Substitutions in a minibinder against an HTH hxlR-type domain-containing protein

The target, a protein from Cyanobacteriota, has the sequence: MGKQQGLMTAEQTCTDSACPIQVVLEAIGHKWSILILRLLRDQPRRPSELMMLLPGISSKTLTQRLRGLERHGLIVRRVYPEVPPHVEYALTAKGQEVEPVMQAMAQLGLKWVDSDDPCGCHPNAKLTVV

The starting minibinder has the sequence: EEEEEEEEGEEEELAEMLELLYELWDQFEYLVALAEQAGDPDAEEYEEIFDEMADDMSSATSYESIEKVFEEYSERFQKNMEDFQAKHQ

Backbone model:
């Protein structure tokens, strides 16, 4: 009787670099990477804008994540030598391919959070101050 | 009465100073990018200044401390940009 042991062994875990999920994790598996990509979905942004929209990130961490995302081809740095000169980051076509993954993560998060405590994205901060 | 007007003015000045500070920080990233594109080894030094500025910005919570950070890094940016431009023009 022939055995399919090799095929079953290859299907058992997704913990090495040949695993498709690990390929994605290498590119976007860092804490801030998905959140950065989400902010860039709507428009290109300067580093200062990303800092202000990601409370708790340090400038060093932000720069490291941006360099990693750029190295994997998910974002591109655009240099504008105009007045005033600046740099913006924008999604590449490859970076846009992450959209279904971001949507799946958001949907799963909604399922995990009780209805009285959504994903922590509460819009009500302005109403606490006059 | 004058204390209330002073307090409102200080809040507006604080917000304006913060905007200037963040704009300067973006300009340092621009200098880093220029140096990297030129293959200039000073790009590493500029990146270190960029990170140092971010640390100082996160520690500055009063108008006076924010103004001090802005003044220090304005001088450093001007010097480094002038040095870069002289080297690459």
């Amino acid at each position: 009787m022939g055995k399919q042991q090799g095929l079953m062994t290859a299907e058992q875990t997704c913990t090495d670099s040949a695993c498709p999920i690990q390929v994605v994790l290498e590119a976007i598996g860092h804490k801030w990477s998905i959140l950065i990509l989400r902010l860039l979905r709507d428009q290109p942004r300067r580093p200062s804008e990303l800092m202000m929209l990601l409370p708790g990130i340090s400038s060093k961490t932000l720069t490291q994540r941006l360099r990693g995302l750029e190295r994997h081809g998910l974002i591109v740095r655009r240099v504008y030598p105009e007045v005033p000169p600046h740099v913006e980051y924008a999604l590449t076509a490859k970076g846009q391919e992450v959209e279904p993954v971001m949507q799946a993560m958001a949907q799963l998060g909604l399922k995990w959070v009780d209805s009285d405590d959504p994903c922590g994205c509460h819009p009500n901060a302005k109403l606490t101050v006059v | 009465e004058e204390e209330e007007e002073e307090e409102e003015g200080e809040e507006e000045e604080l917000a304006e100073m913060l905007e200037l500070l963040y704009e300067l920080w973006d300009q340092f990233e621009y200098l880093v990018a220029l140096a990297e594109q030129a293959g200039d080894p000073d790009a590493e030094e500029y990146e270190e200044i960029f990170d140092e500025m971010a640390d100082d910005m996160s520690s500055a919570t009063s108008y006076e401390s924010i103004e001090k950070v802005f003044e220090e890094y304005s001088e450093r940016f001007q010097k480094n940009m002038e040095d870069f431009q002289a080297k690459h023009q």

The target site includes helical residues (Pro47, Ser48, Met51, Met52, Ser59, Lys60, Thr63, Arg67), strand residues (Arg77, Val79, Tyr80, His86, Val87) and loop residues (Arg46, Ser58, Pro81, Pro84, Pro85). The binder meets it with helices 1 and 2. All structures and effects on binding here are computed, not measured. Each mutant is made from and compared with the template, the best design so far, and every substitution is in the binder.

1. Problem: What follows from changing Phe50 to Leu in helix 2? Solution: Predicted affinity is essentially unchanged, and the template stays. The phenylalanine only grazes target Thr63, and the leucine instead grazes target Arg67, while binder Trp25 loses contact with target Pro47. The ring seems to contribute little that leucine cannot.

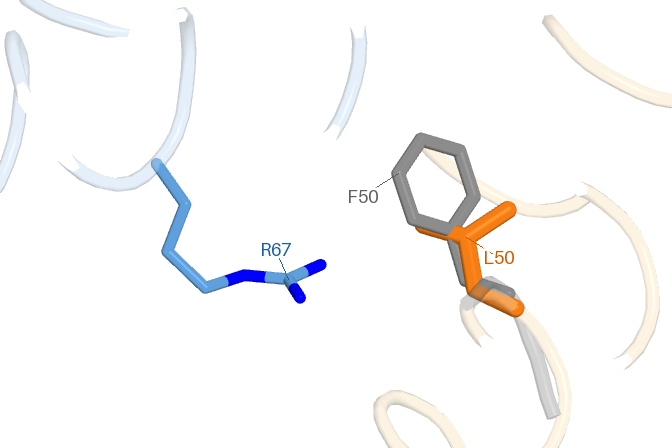
Phe50 to Leu near target Arg67, with the old binder laid onto the new pose, the old side chain gray, the new one orange and target residues blue. In every panel, a dashed line is a polar contact in that particular model; only those that persist from model to model count as bonds in the text.

2. Problem: How does a mutant with Tyr22 to Leu and Glu29 to Ala, both in helix 1, compare? Solution: Computed binding goes up, and this becomes the template. Tyr22 lay against target Ser48 and Met52, whereas leucine brushes Ser48 and Met51. Alanine gives up the glutamate's hydrogen bond to target Tyr89 and only lightly meets Pro47 and Val87. Binder Glu47 gains a salt bridge to target Arg77, and binder Trp25 leaves target Met51. Removing a charge from nonpolar surroundings may help, but neither substitution can be credited alone.

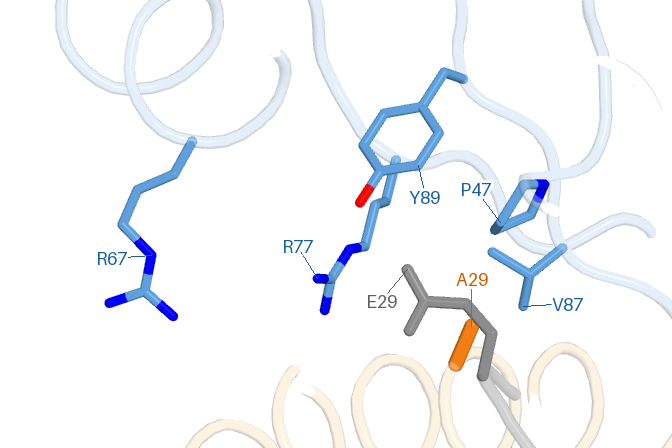
Glu29 to Ala, with target Pro47, Arg67, Arg77, Val87 and Tyr89.

3. Problem: What does Asn80 to Ala in helix 3 do? Solution: The mutant is level with the template by the score and is not kept. Neither side chain makes lasting contact with the target, which probably explains the indifference.

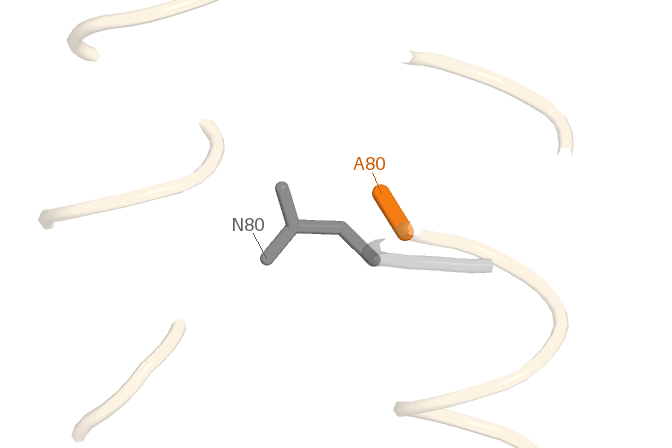
Asn80 to Ala, with no target residue close enough to be drawn.

4. Problem: What is the effect of Phe50 to Trp in helix 2? Solution: Computed binding holds steady, so Phe50 remains. In this template the phenylalanine rests on target Thr63, and the larger indole also reaches Pro47. However, binder Met57 loses its packing, and binder Ser58 a hydrogen bond, with target Ser59. The gain and losses may cancel.

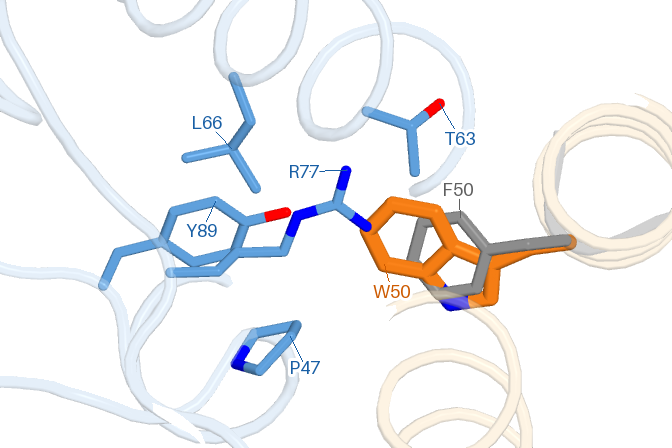
Phe50 to Trp, with target Pro47, Thr63, Leu66, Arg77 and Tyr89.

5. Problem: How does Met57 to Trp in helix 2 fare? Solution: Predicted affinity decreases, and the substitution is dropped. Tryptophan keeps the methionine's contact with target Ser59 and adds Met51, but neighboring binder Ser58 loses hydrogen bonds to the side chain of target Ser59 and the backbone of Ser59 and Lys60. The bulky ring probably disturbs polar contacts worth more than the added packing.

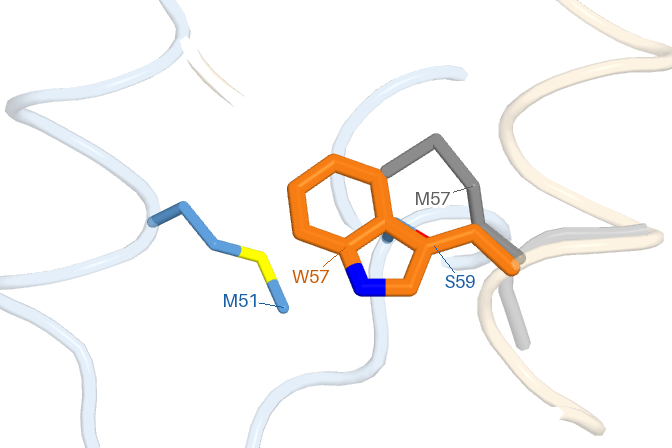
Met57 to Trp, with target Met51 and Ser59.

6. Problem: What happens with Ala54 to Met in helix 2? Solution: The mutant is far inferior by the score and is discarded. Alanine sits against target Ser59 and hydrogen-bonds to it through its own backbone. The mutant cannot be placed reliably on the target, so there are no new contacts to read. This template may have trouble accommodating a long side chain at such close quarters.

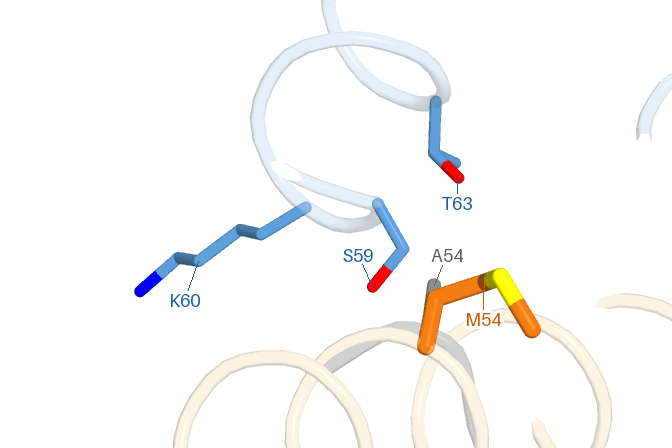
Ala54 to Met near target Ser59, Lys60 and Thr63, with the mutant laid onto the template's pose.

7. Problem: What results from Asp26 to Leu and Val32 to Lys in helix 1, with Glu47 to Ala and Asp55 to Ala in helix 2? Solution: Computed binding goes down sharply, and the template stands. No dependable pose emerges. In the template, Asp26 lies against target Arg46 and hydrogen-bonds to the side chain and backbone of Ser48. Binder Glu47 forms salt bridges with target Arg67 and Arg77, binder Asp55 meets target Lys60, and binder Val32 skims target Arg77. Removing three acids and adding a lysine plausibly suits this basic surface poorly, though the blame cannot be divided.

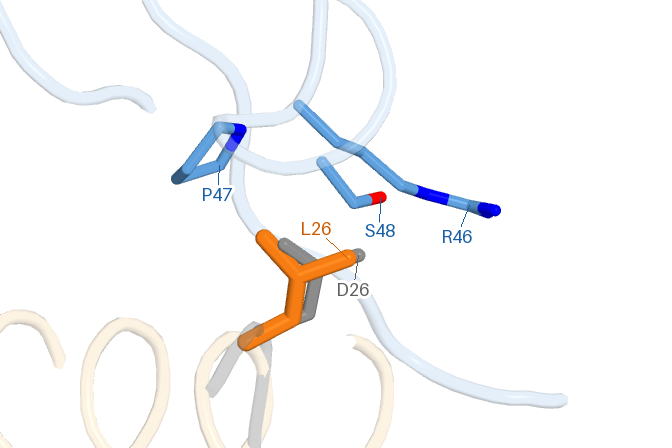
Asp26 to Leu near target Arg46, Pro47 and Ser48, with the mutant laid onto the template's pose.

8. Problem: How does Trp25 to Leu in helix 1 perform together with Ser58 to Asp in helix 2? Solution: Predicted affinity decreases, so the pair is not kept. Tryptophan covered target Pro47, Ser59 and Leu62, while leucine just reaches Met51. The aspartate, like the serine it replaces, hydrogen-bonds to target Ser59 and the backbone of Ser59 and Lys60, and it also engages target Ser58. The lost packing may be the cost here, but this mutant alone cannot separate the two substitutions.

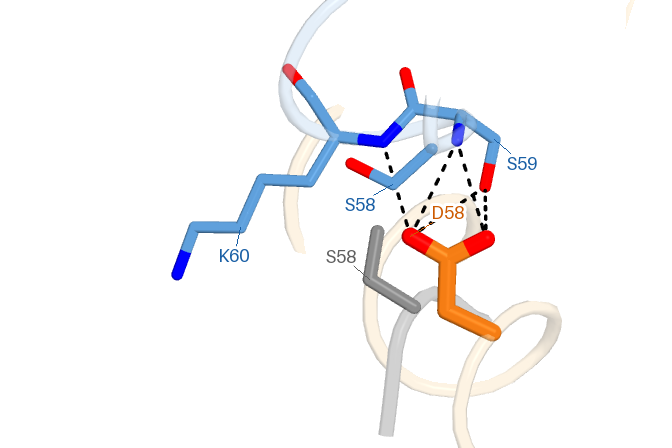
Binder Ser58 to Asp, with target Ser58, Ser59 and Lys60.

9. Problem: What comes of Glu36 to Asp in helix 1? Solution: There is no appreciable change by the score, and Glu36 stays. The glutamate has only a glancing contact with target Arg77 in this template, and the shorter aspartate has no consistent one. Apparently little is at stake.

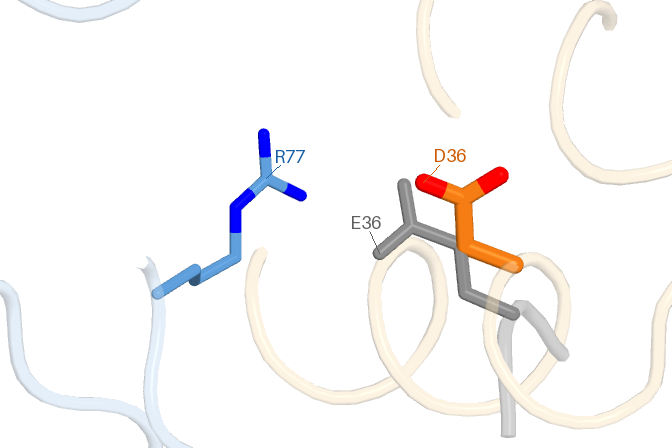
Glu36 to Asp, with target Arg77.

10. Problem: What does Ala54 to Leu in helix 2 do to this template? Solution: Computed binding goes down, and alanine is retained. Leucine reaches target Thr63 but gives up the packing and backbone hydrogen bond with Ser59. Although binder Trp25 regains target Met51, three binder-to-target contacts disappear: Glu47 to Arg77, Asp55 to Lys60 and Met57 to Ser59. In this setting, the larger side chain seems to unseat helix 2.

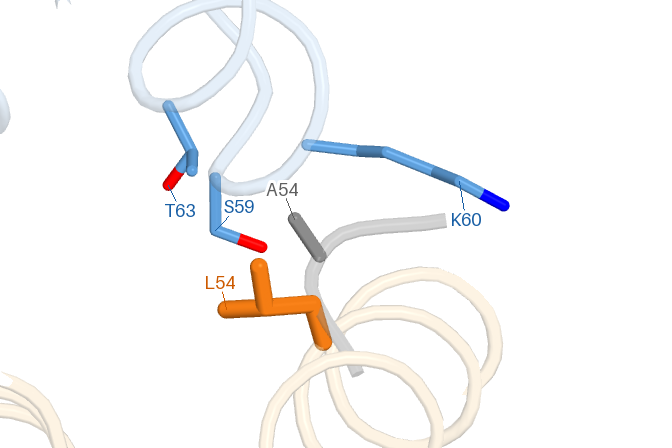
Ala54 to Leu, with target Ser59, Lys60 and Thr63.

11. Problem: How does Ser58 to Asp in helix 2 fare alone? Solution: The mutant is superior by the score and becomes the template. Aspartate keeps hydrogen bonds to target Ser59 and the backbone of Ser59 and Lys60, and adds packing on target Ser58 and Ser59. Backbone NH groups near a helix start are good partners for a carboxylate, which may explain the gain. It comes despite binder Glu47 losing its salt bridge to target Arg77, and binder Ala54 and Met57 each losing an interaction with target Ser59. The result also points to Trp25 to Leu as the liability in mutant 8.

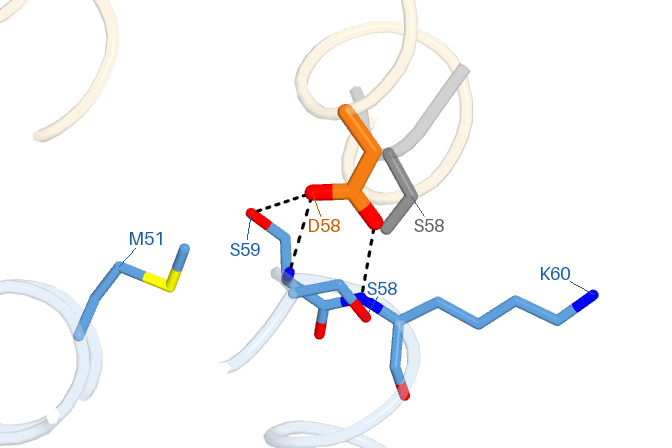
Binder Ser58 to Asp, with target Met51, Ser58, Ser59 and Lys60.

12. Problem: What does Ala54 to Leu do with binder Asp58 in place? Solution: Predicted affinity increases, giving a new template. Alanine touched only target Ser59, whereas leucine lies against Ser59, Lys60 and Thr63 and restores the backbone hydrogen bond to Ser59. Binder Leu22, Trp25 and Ala33 gain packing on target Ser48, Met51 and Arg77 respectively, while binder Phe50 loses its packing on target Thr63. Only position 58 distinguishes this from mutant 10, so the aspartate may hold helix 2 in a way that lets leucine fit.

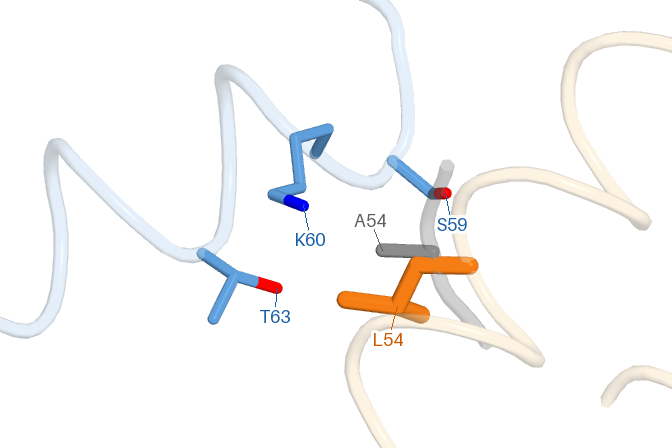
Ala54 to Leu, with target Ser59, Lys60 and Thr63.

13. Problem: What follows from Asp26 to Val and Gln37 to Phe, both in helix 1? Solution: Predicted affinity decreases steeply, and neither is kept. The mutant yields no trustworthy pose. Gln37 made only slight contact with target Val79, but Asp26 lay against target Arg46 and hydrogen-bonded to Ser48, bonds that a valine side chain cannot make. As in mutant 7, losing Asp26 is a likely cause, though it is not isolated.

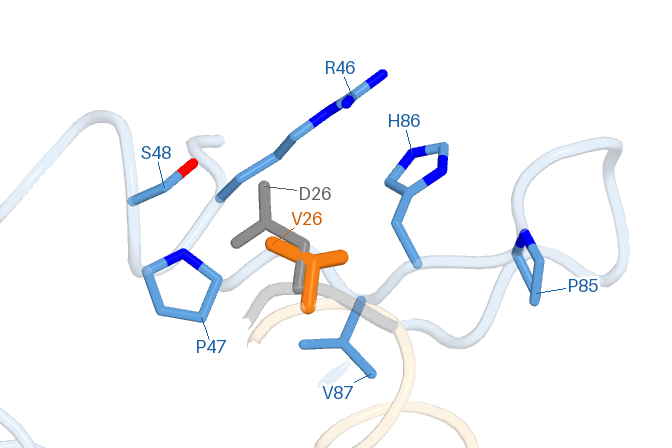
Asp26 to Val near target Arg46, Pro47, Ser48 and Pro85 to Val87, with the mutant laid onto the template's pose.

14. Problem: What results from Leu18 to Arg and Trp25 to Leu in helix 1, with Ser65 to Gly and Phe84 to Leu in helix 3? Solution: Computed binding goes up, and all four enter the template. Binder positions 18, 65 and 84 have no persistent target contact before or after. Tryptophan spanned target Pro47, Met51, Ser59 and Leu62, and leucine keeps only Pro47. Binder Leu22 picks up target Met51, while binder Glu23 leaves target Pro84. These contacts do not explain the gain, and no single substitution earns the credit.

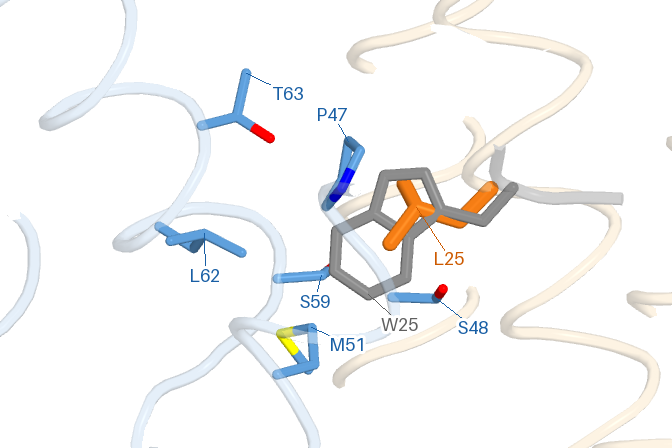
Trp25 to Leu, with target Pro47, Ser48, Met51, Ser59, Leu62 and Thr63.

15. Problem: How does helix 1 respond to Leu25 to Phe, Ala29 to Val, Tyr30 to Asn and Ala33 to Arg? Solution: By the score this mutant is greatly inferior, so the template remains. Phenylalanine adds target Ser48 and Leu62 to the Pro47 contact, and valine rests more firmly on Pro47 than alanine did. However, Tyr30 covered target Val79, Tyr80, Pro81, Pro85, His86 and Val87, of which asparagine retains only Val87. The new arginine puts positive charge beside target Arg77, and binder Asp51 loses its salt bridge to target Arg67. Lost aromatic packing and charge repulsion are both plausible causes.

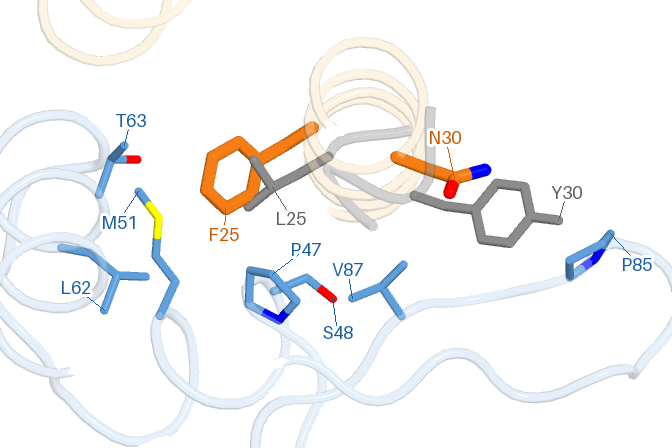
Tyr30 to Asn and Leu25 to Phe, with target Pro47, Ser48, Met51, Leu62, Thr63, Pro85 and Val87.

16. Problem: What is the effect of Leu22 to Ile and Ala33 to Glu in helix 1? Solution: Computed binding goes far down, and both are rejected. No credible pose is found. Leu22 nestled against target Ser48, Met51 and Met52, and Ala33 against target Arg77. The beta-branched isoleucine may fit poorly, or the glutamate may be too large despite its complementary charge, but the pair cannot be disentangled.

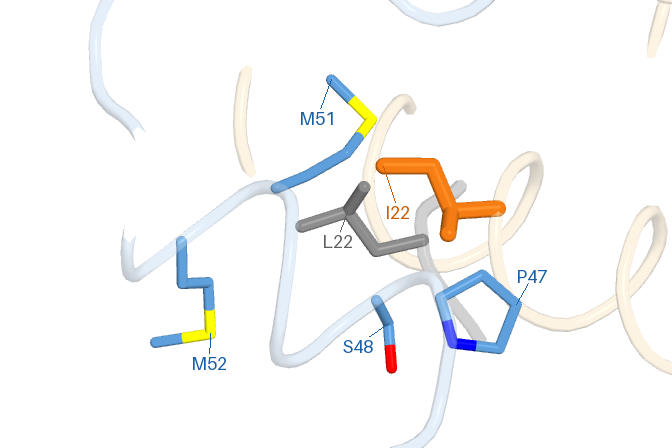
Leu22 to Ile near target Pro47, Ser48, Met51 and Met52.

17. Problem: What happens with Leu22 to Lys in helix 1, Phe50 to Gln and Leu54 to Ala in helix 2, and Gln85 to Leu in helix 3? Solution: Predicted affinity decreases greatly, leaving the template in place. Lysine only skims target Ser48, Met51 and Met52, where leucine packed well. Alanine keeps target Ser59 and Lys60 but loses Thr63 and the backbone hydrogen bond, undoing the substitution of mutant 12. Glutamine packs on target Thr63 and hydrogen-bonds to Arg67, both of which phenylalanine merely grazed. Binder position 85 stays out of contact. Weaker nonpolar packing at binder positions 22 and 54 probably contributes, though neither is isolated here.

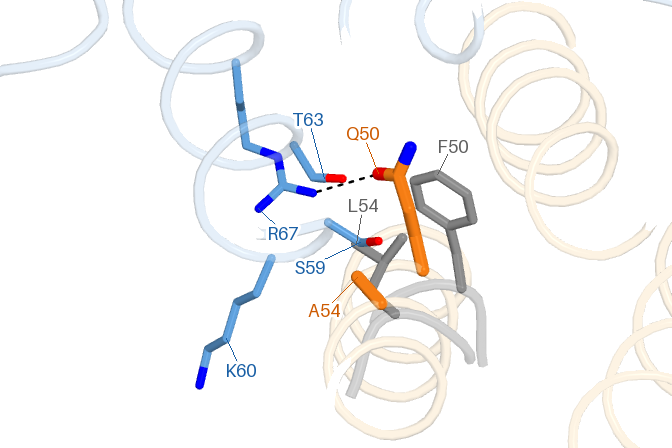
Leu54 to Ala and Phe50 to Gln, with target Ser59, Lys60, Thr63 and Arg67.

The best design overall is mutant 14, which is far superior to the start by the score and has a confidently predicted interface. It carries Leu18 to Arg, Tyr22 to Leu, Trp25 to Leu, Glu29 to Ala, Ala54 to Leu, Ser58 to Asp, Ser65 to Gly and Phe84 to Leu.

Its sequence is: EEEEEEEEGEEEELAEMRELLLELLDQFAYLVALAEQAGDPDAEEYEEIFDEMLDDMDSATSYEGIEKVFEEYSERFQKNMEDLQAKHQ

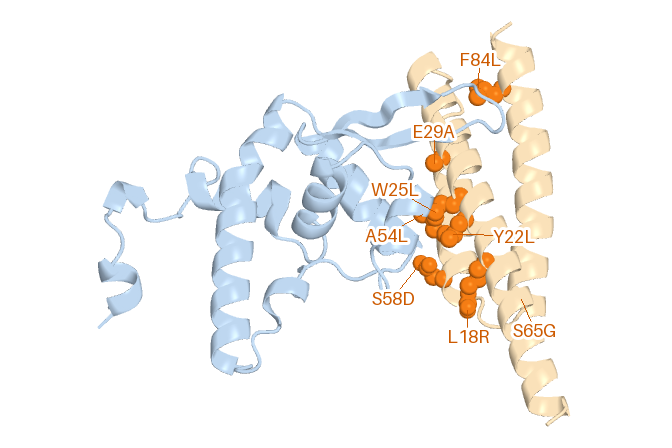
The whole final complex, with the target pale blue, the binder pale orange and side chains that differ from the start as orange spheres.

For this target, the predictions favor nonpolar packing flanked by acidic side chains. In helix 1, binder Leu22 meets target Ser48, Met51 and Met52, and binder Leu25 meets target Pro47. Binder Asp26 hydrogen-bonds to target Ser48 and pairs with Arg46. The aromatic ring of binder Tyr30 spreads across the target's strands and loop from Val79 to Val87, and a small binder Ala33 fits against target Arg77. Support for these choices comes from the modelled contacts and from mutants with several substitutions.

In helix 2, single substitutions support binder Asp58 at the backbone of target Ser59 and Lys60 and, once it is present, binder Leu54 against target Ser59, Lys60 and Thr63. Binder Glu47 and Asp51 pair with target Arg67, and binder Asp55 with target Lys60. Binder positions 36, 50 and 80 tolerate the single substitutions tried.

The predictions disfavor tryptophan at binder position 57 and enlarging position 54 while 58 is still serine. Less certainly, they warn against replacing Leu22, Asp26 or Tyr30, placing a large charged residue at position 33, or stripping away the acids that face the target's arginines and lysine.